# Side-chain swaps in a nanobody directed at an archaeal DUF2110 protein

A surface that mixes acidic and hydrophobic side chains poses a chemical problem: a binder must cover the nonpolar parts without stranding carboxylates away from water. The site studied here, on a DUF2110 family protein from Archaea, is such a surface, formed by β-strands, adjoining helices and an acidic loop. The binder is a 122-residue nanobody. All structures, and all gains, losses and ties in affinity, are estimated by computation rather than measured.

Target sequence: MTSNQYVAIAWEGSREESLPLQAILRTEGYVFTVEENEDFISIEVQIENESIRQLRDDVDALLVHFSSLED

Starting nanobody: QVQLAESGGGLVQAGGSLRLSCAASGRTDSISSMGWFRQAPGKERDFVAGIRVASGSTYYADSVKGRFTITRDNYKNTLYLQMDSLKPEDTAVYYCKGKVPLPYPRVGEIVWGQGTLVTVSS

Here is the predicted structure of the unmutated complex.
């Protein structure tokens, strides 16, 4: 019996900072939600895999996308 | 790892009060923020209230402002939600949420509890 492993990763920032991130997430096919508050945007990305090792690899790939936006 | 466990849900008459608790265990000193969310049958999970651990700043959904109060006991690592003037539309499973920072700016891992049911009868 195989059960899925999952993790949620949240990012916070301004609306302007979030736009290129949202575009990347849509293009790469990530499942995510966006919560907009008067002070900030919170983006929550859901990552799921059957394997814990693969789940960690998927998270690492997502974190590379976050890092590329800081350039 | 951080684990969250909610308690305090139950059945209450409209106008009544309940206090929910969320006990945090594990590496609890790494939690940067906590909050309460709720999900009514057939609906999406909605934000209720949140608190930032370092500053103590609190935030509320408009639908609960003035009726609900979020607090956190940092010594016990327990989050509370005091719910007063309860209405039937507050009926939902209430979830505790925590955010644990990762070594990237503005990024954290999300942890959820299993939920506690609150039923408000008219």
């Amino acid at each position: 019996m195989t059960s899925n492993q999952y993790v949620a990763i949240a990012w916070e920032g301004s609306r302007e900072e979030s736009l290129p991130l949202q575009a990347i997430l849509r293009t790469e096919g990530y499942v995510f939600t966006v919560e907009e508050n008067e002070d900030f945007i919170s983006i929550e990305v859901q990552i799921e895999n059957e394997s814990i090792r693969q789940l960690r690899d998927d998270v690492d790939a997502l974190l590379v996308h976050f890092s590329s936006l800081e350039d | 790892q951080v684990q969250l466990a909610e308690s305090g849900g139950g059945l209450v008459q409209a106008g009544g009060s309940l206090r929910l608790s969320c006990a945090a265990s594990g590496r609890t000193d790494s939690i940067s923020s906590m909050g309460w969310f709720r999900q009514a049958p057939g609906k999406e999970r909605d934000f209720v209230a949140g608190i930032r651990v370092a500053s103590g700043s609190t935030y509320y959904a408009d639908s609960v402002k003035g009726r609900f109060t979020i607090t956190r006991d940092n010594y016990k690592n327990t989050l509370y939600l005091q719910m007063d003037s309860l209405k039937p539309e507050d009926t939902a499973v209430y979830y505790c949420k925590g955010k644990v920072p990762l070594p990237y700016p503005r990024v954290g891992e999300i942890v959820w509890g299993q939920g506690t049911l609150v039923t408000v009868s008219s």

Numbering is sequential along each chain and follows no antibody convention. In the starting model, the nanobody's CDR3 pairs backbone to backbone with the target strand running from Ala8 to Glu12. Each step alters the current lead, the best design so far, and is compared with it. Swapped residues always belong to the nanobody.

1. The first step combines Leu102Tyr and Glu109Leu in CDR3, where Leu102 rests on target Ile9 and Glu109 lies against Val7 and Ile9. Predicted affinity decreases, and the starting design remains the lead. The variant has no reliable binding pose, so its contacts cannot show which swap is responsible.

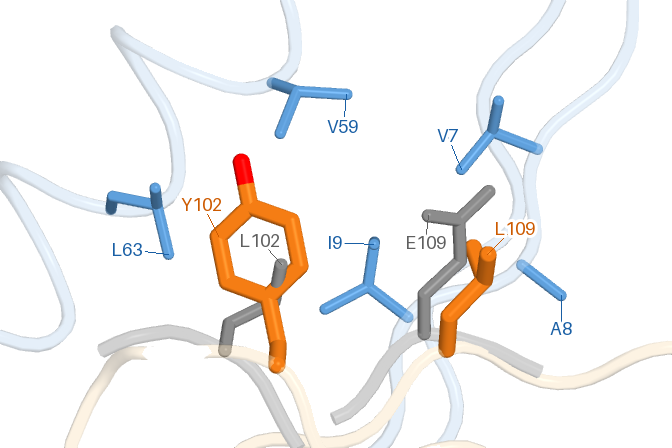
Leu102Tyr and Glu109Leu near target Val7, Ile9 and Leu63, with old side chains in gray, new ones in orange and target residues in blue. The close-ups each come from a single predicted structure, whose polar contacts are dashed; the text counts only contacts that most of the models share.

2. Ser57Arg replaces a CDR2 serine that has no persistent contact with the target. Predicted affinity decreases sharply, and the swap is dropped. No dependable pose emerges, leaving the loss unexplained, since a cation would seem to suit the nearby target Asp39.

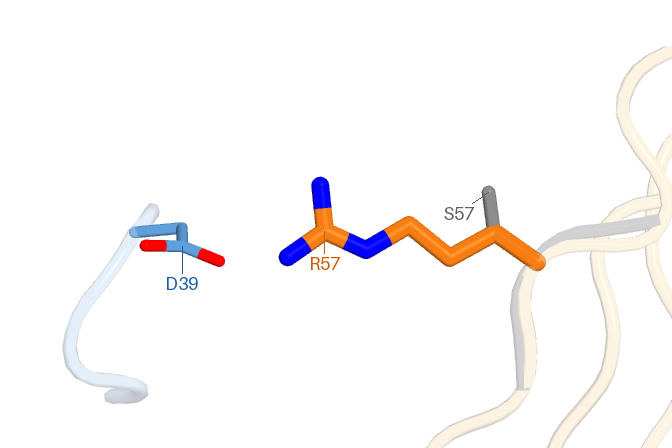
Ser57Arg beside target Asp39, with the variant overlaid on the lead's pose.

3. Tyr59Gly removes a CDR2 ring that only grazes target Asp39. Predicted affinity is essentially unchanged, and the lead stays. Gly59 makes no lasting contact, while the nanobody loses the Arg52 salt bridge to target Glu12 and the packing of Ile110 on Glu44. These interactions appear dispensable in this setting.

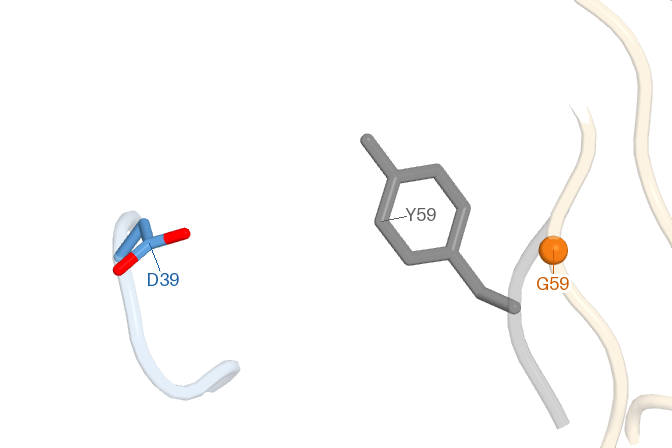
Tyr59Gly beside target Asp39.

4. Val107Ile and Ile110Val are made together in CDR3. Val107 touches target Phe66, while Ile110 hydrogen-bonds to the Ala8 backbone and lies against Ala8, Ala10 and Glu44. Predicted affinity holds level, and neither swap is adopted. Ile107 additionally reaches Leu63, Val110 preserves the isoleucine's contacts, and nanobody Trp112 gains packing and a hydrogen bond with Glu44. Similar branched side chains seem to be tolerated here.

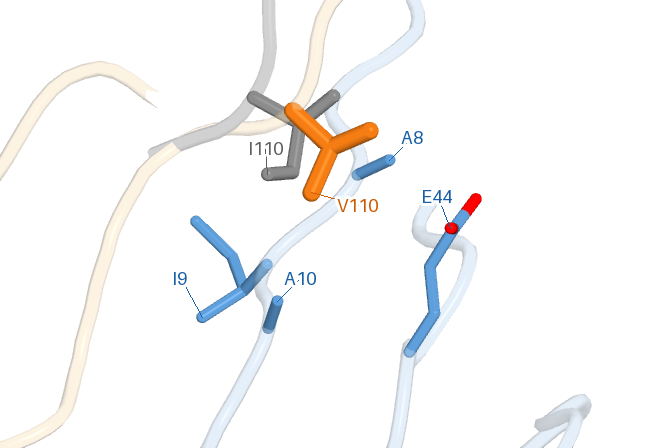
Ile110Val among target Ala8, Ile9, Ala10 and Glu44.

5. Arg106Tyr alters a CDR3 arginine that lies against target Trp11 and Glu12, bonds to the Glu12 backbone, and forms salt bridges with Glu17 and Glu70 on the helices. A large decrease in predicted affinity follows, and the arginine stays. The variant's placement is uncertain, but a neutral ring plausibly leaves the glutamates without a counter-charge.

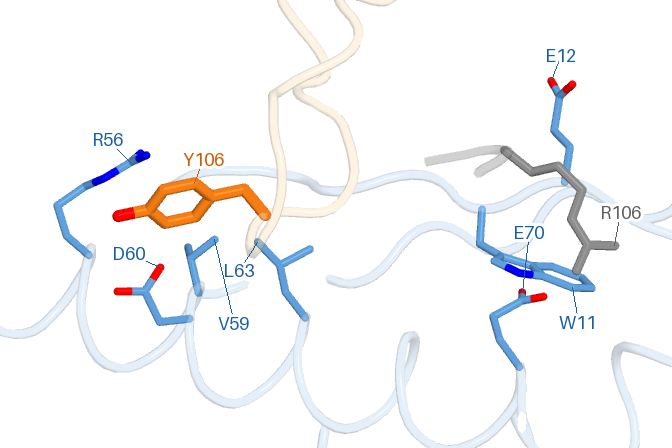
Arg106Tyr near target Trp11, Glu12 and Glu70, with the variant overlaid on the lead's pose.

6. Arg106Pro puts proline in place of the same arginine, the partner of target Glu12, Glu17 and Glu70. Predicted affinity decreases steeply, so the lead stands. No pose is well supported. Proline lacks both the charge and a backbone NH, and may therefore disturb strand pairing as well.

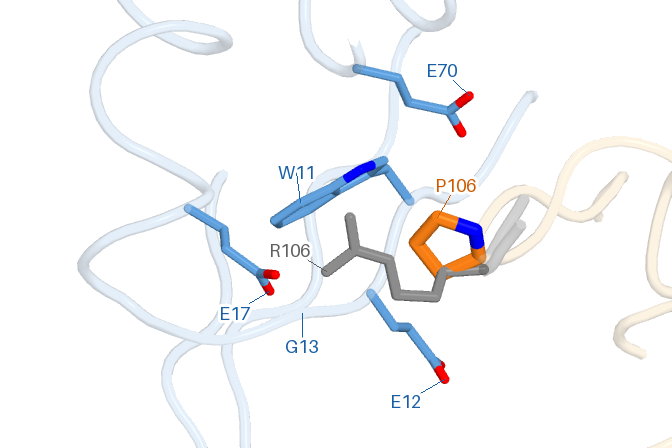
Arg106Pro near target Trp11, Glu12, Glu17 and Glu70.

7. Arg106Leu offers an aliphatic side chain where arginine meets target Trp11 and the glutamates. The decrease in predicted affinity is again large, and the swap is discarded. A credible pose is lacking, although the result suggests that hydrophobic bulk cannot stand in for the charge.

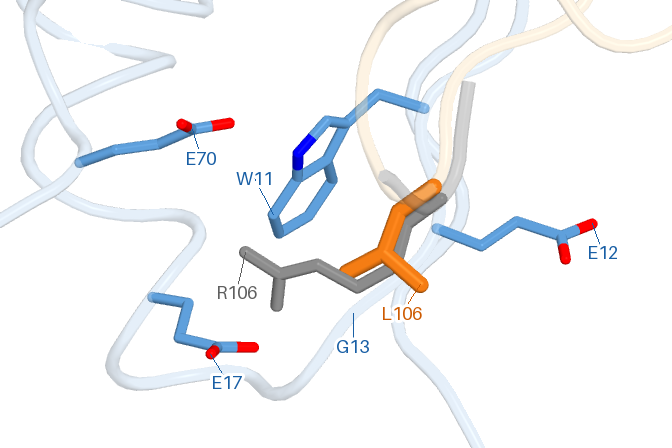
Arg106Leu near target Trp11, Glu12, Glu17 and Glu70.

8. Lys97His and Arg106His alter the CDR3 residues that form salt bridges with target Glu44 and with Glu17 and Glu70, respectively. Predicted affinity decreases greatly, and the pair is rejected. The complex cannot be modelled with confidence. Histidine is short and mostly uncharged at neutral pH, which could matter at either position.

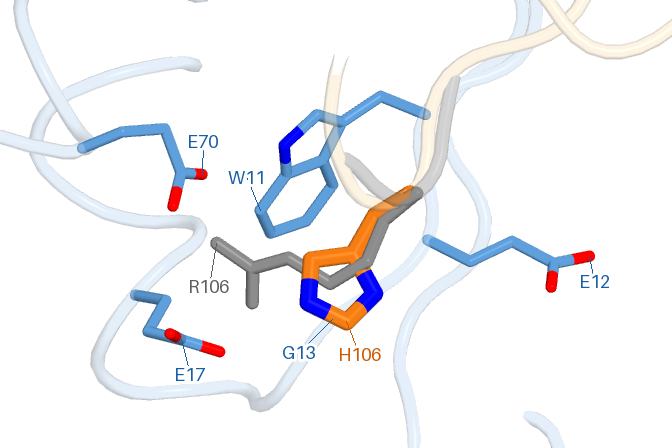
Arg106His near target Trp11, Glu12, Glu17 and Glu70.

9. Lys99Ile accompanies Arg106Lys in CDR3. Lys99 pairs with target Glu12, and Arg106 with Glu17 and Glu70. Predicted affinity barely moves, and the lead is retained. Ile99 merely brushes Ala10. Lys106 keeps the backbone bond and packing with Glu12 and the salt bridge to Glu17, but loses Trp11 and Glu70. A long cation at 106 therefore seems sufficient, and the charge at 99 looks less critical.

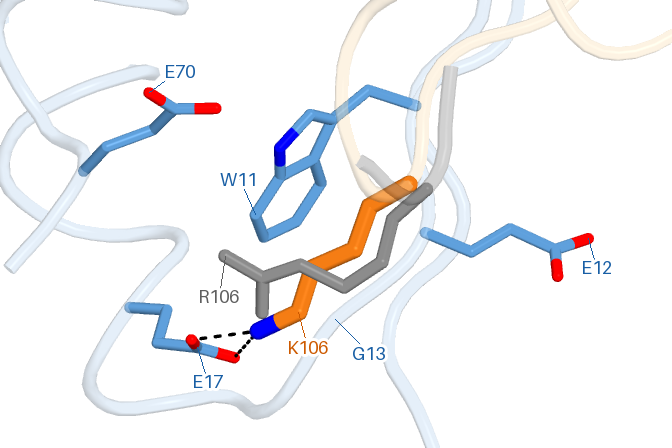
Arg106Lys near target Trp11, Glu12, Glu17 and Glu70.

10. Arg106Phe with Val107Lys moves the positive charge along CDR3, from the arginine between target Glu17 and Glu70 to the valine resting on Phe66. Predicted affinity decreases, and neither swap is kept. With no trustworthy pose, the cause may be the missing cation at 106, a charge facing a hydrophobic patch, or both.

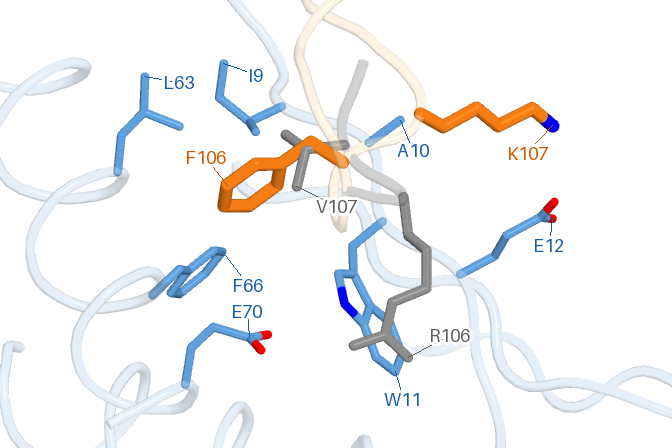
Arg106Phe and Val107Lys near target Trp11, Glu12, Leu63, Phe66 and Glu70.

11. Glu109Leu is now paired with Ile110Val. The glutamate lies against target Val7 and Ile9, and the isoleucine against Ala8, Ala10 and Glu44. Predicted affinity increases, making this variant the current lead. Leu109 only skims Val7 and Ala8, while Val110 keeps the Ala8 backbone bond and adds Ile9. Nanobody Trp112 packs and hydrogen-bonds with Glu44, though Leu102 leaves Ile9. Removing a carboxylate from a nonpolar patch on an acidic target may help, but neither swap is tested alone.

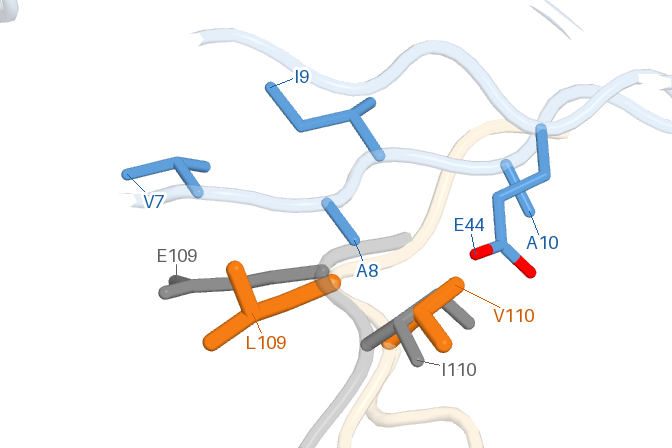
Glu109Leu and Ile110Val near target Val7, Ala8, Ile9, Ala10 and Glu44.

12. Val110Tyr enlarges the new valine, which touches target Ala8, Ile9, Ala10 and Glu44. Predicted affinity decreases, so valine remains. Tyr110 keeps the backbone bond and adds hydrogen bonds to Glu12 and Ser42, but loses Ile9. The nanobody also gives up the Arg52 salt bridge to Glu12, and the Lys97 salt bridge and Trp112 packing at Glu44. The ring probably crowds its neighbours.

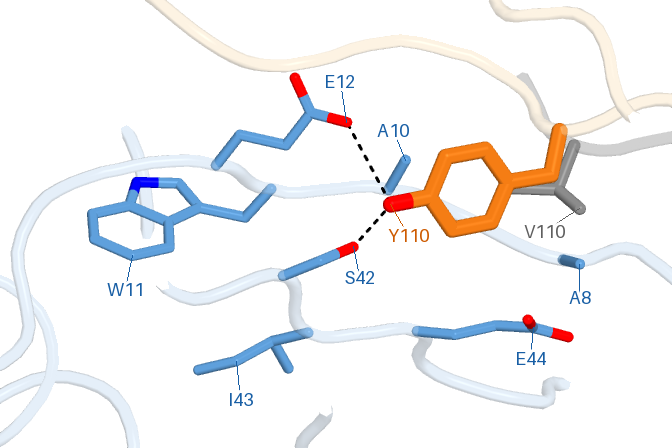
Val110Tyr near target Ala8, Ala10, Glu12, Ser42 and Glu44.

13. Gly108Phe adds a side chain to a CDR3 residue whose only contact is a backbone hydrogen bond with target Ala10. Predicted affinity increases substantially, and the swap joins the lead. Phe108 preserves that bond and packs against Ala10 and Glu12, while nanobody Leu102 regains Ile9. The ring likely fills space above the small alanine, and replacing glycine may also steady the strand.

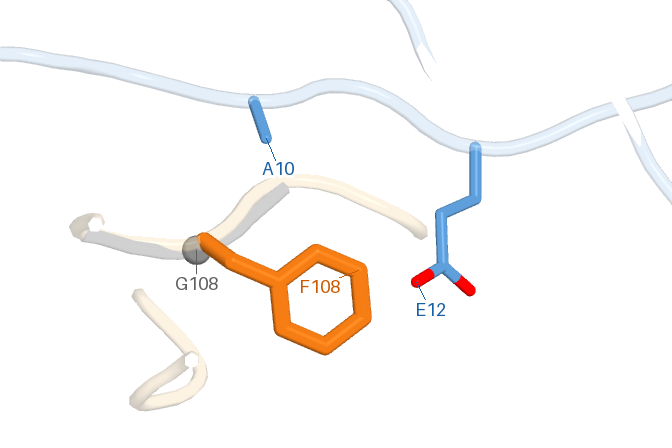
Gly108Phe beside target Ala10 and Glu12.

14. Arg106Ile revisits, in this new lead, the arginine that contacts target Trp11, Glu12, Glu17 and Glu70. Predicted affinity decreases by a wide margin, and the lead is unchanged. The pose shifts: Ile106 lies on Ile9 and Phe66 and bonds to the backbone of Ala10 instead of Glu12. Nanobody Leu102 moves from Ile9 to Val7, and Lys99 loses Glu12 and Ser42. The cation may thus help to hold the strand in register.

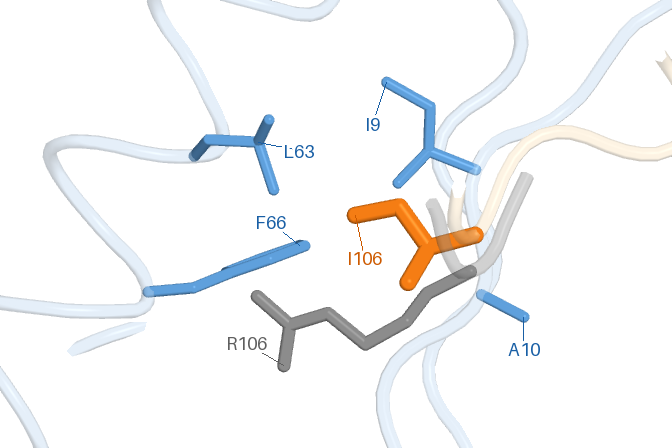
Arg106Ile near target Ile9, Ala10, Leu63 and Phe66, with the previous binder overlaid on the variant's pose.

15. Leu102Tyr, this time alone, replaces the leucine resting on target Ile9. The result is a decrease in predicted affinity, and leucine is kept. Tyr102 reaches both Ile9 and Leu63, and nanobody Tyr104 gains contact with Ser67. However, packing is lost between Pro105 and target Glu70, Arg106 and Glu12, and Phe108 and Ala10. The larger ring seems to nudge the loop out of place, which would also fit step 1.

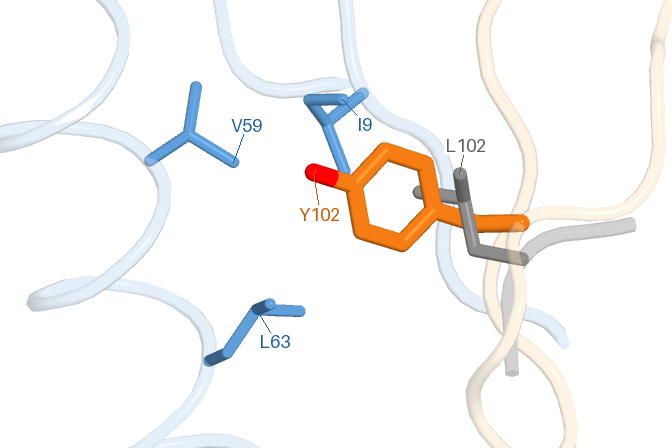
Leu102Tyr near target Ile9, Val59 and Leu63.

16. Val110Pro changes the residue that bonds to the target's Ala8 backbone and touches Ala8, Ile9, Ala10 and Glu44. Predicted affinity decreases markedly, and valine again stays. Pro110 retains the packing but loses the hydrogen bond, a likely cause given that proline has no NH to donate. Among other changes, nanobody Arg52 loses Glu12, and Asp62 comes close to the like-charged target Glu38.

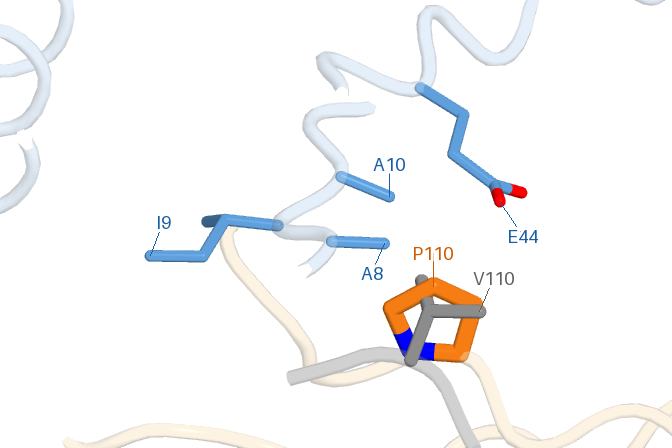
Val110Pro among target Ala8, Ile9, Ala10 and Glu44.

17. Ser32His in CDR1 is combined with Ser57Arg in CDR2. Neither serine has a stable contact with the target. Predicted affinity increases, and both swaps enter the lead. His32 lightly touches Glu12, while Arg57 forms salt bridges with Glu38 and Asp39. Nanobody Tyr59 now packs on Glu38, and Lys65 loses its salt bridge there. Charge pairing with the acidic loop is a plausible reason, but Ser57Arg alone fared very poorly in step 2, so any benefit may depend on His32 or the remodelled CDR3.

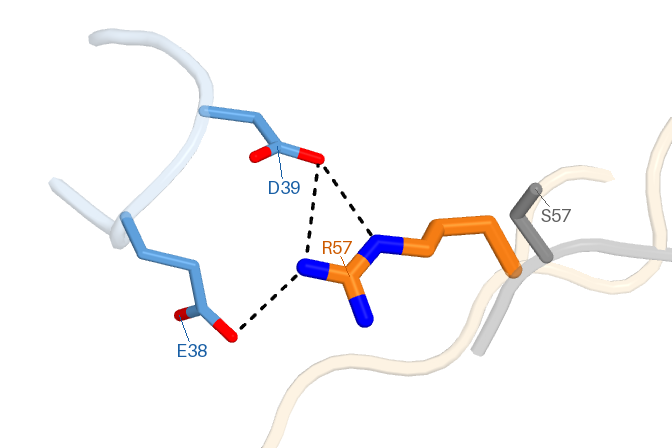
Ser57Arg beside target Glu38 and Asp39.

The best design overall is this last lead, carrying Ser32His, Ser57Arg, Gly108Phe, Glu109Leu and Ile110Val. Its predicted affinity is far above that of the starting nanobody, and its interface is modelled with confidence.

Final nanobody: QVQLAESGGGLVQAGGSLRLSCAASGRTDSIHSMGWFRQAPGKERDFVAGIRVASGRTYYADSVKGRFTITRDNYKNTLYLQMDSLKPEDTAVYYCKGKVPLPYPRVFLVVWGQGTLVTVSS

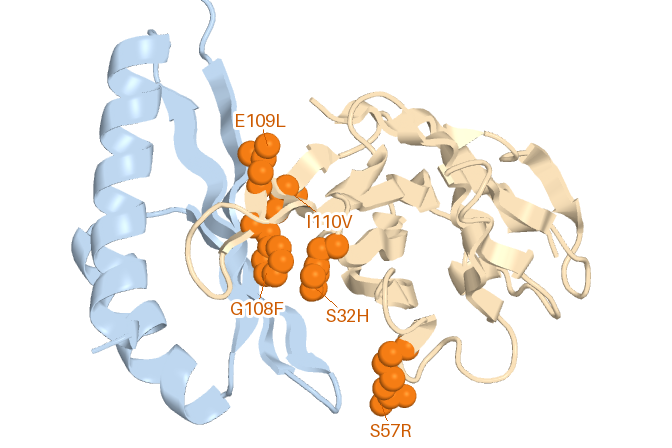
The final complex, with the target in pale blue, the nanobody in pale orange and side chains that differ from the start as orange spheres.

For this target, the predictions favor a CDR3 whose positions 106, 108 and 110 pair with the backbone of Glu12, Ala10 and Ala8. Position 106 calls for a long cation, arginine or possibly lysine, directed toward Glu17. Phenylalanine at 108 gives the clearest gain from a single swap. Position 110 suits valine or isoleucine, and leucine at 109 is favored in combination with Val110. Aliphatic residues at 102 and 107 cover target Ile9 and Phe66.

Around this core, nanobody Arg52 and Lys99 meet target Glu12, Lys97 and Trp112 meet Glu44, and Arg57 meets the acidic loop, though that arginine is favored only in the final context. The predictions argue against uncharged residues at 106, proline within the paired strand, and tyrosine at 102 or 110, where new contacts come at the expense of existing ones.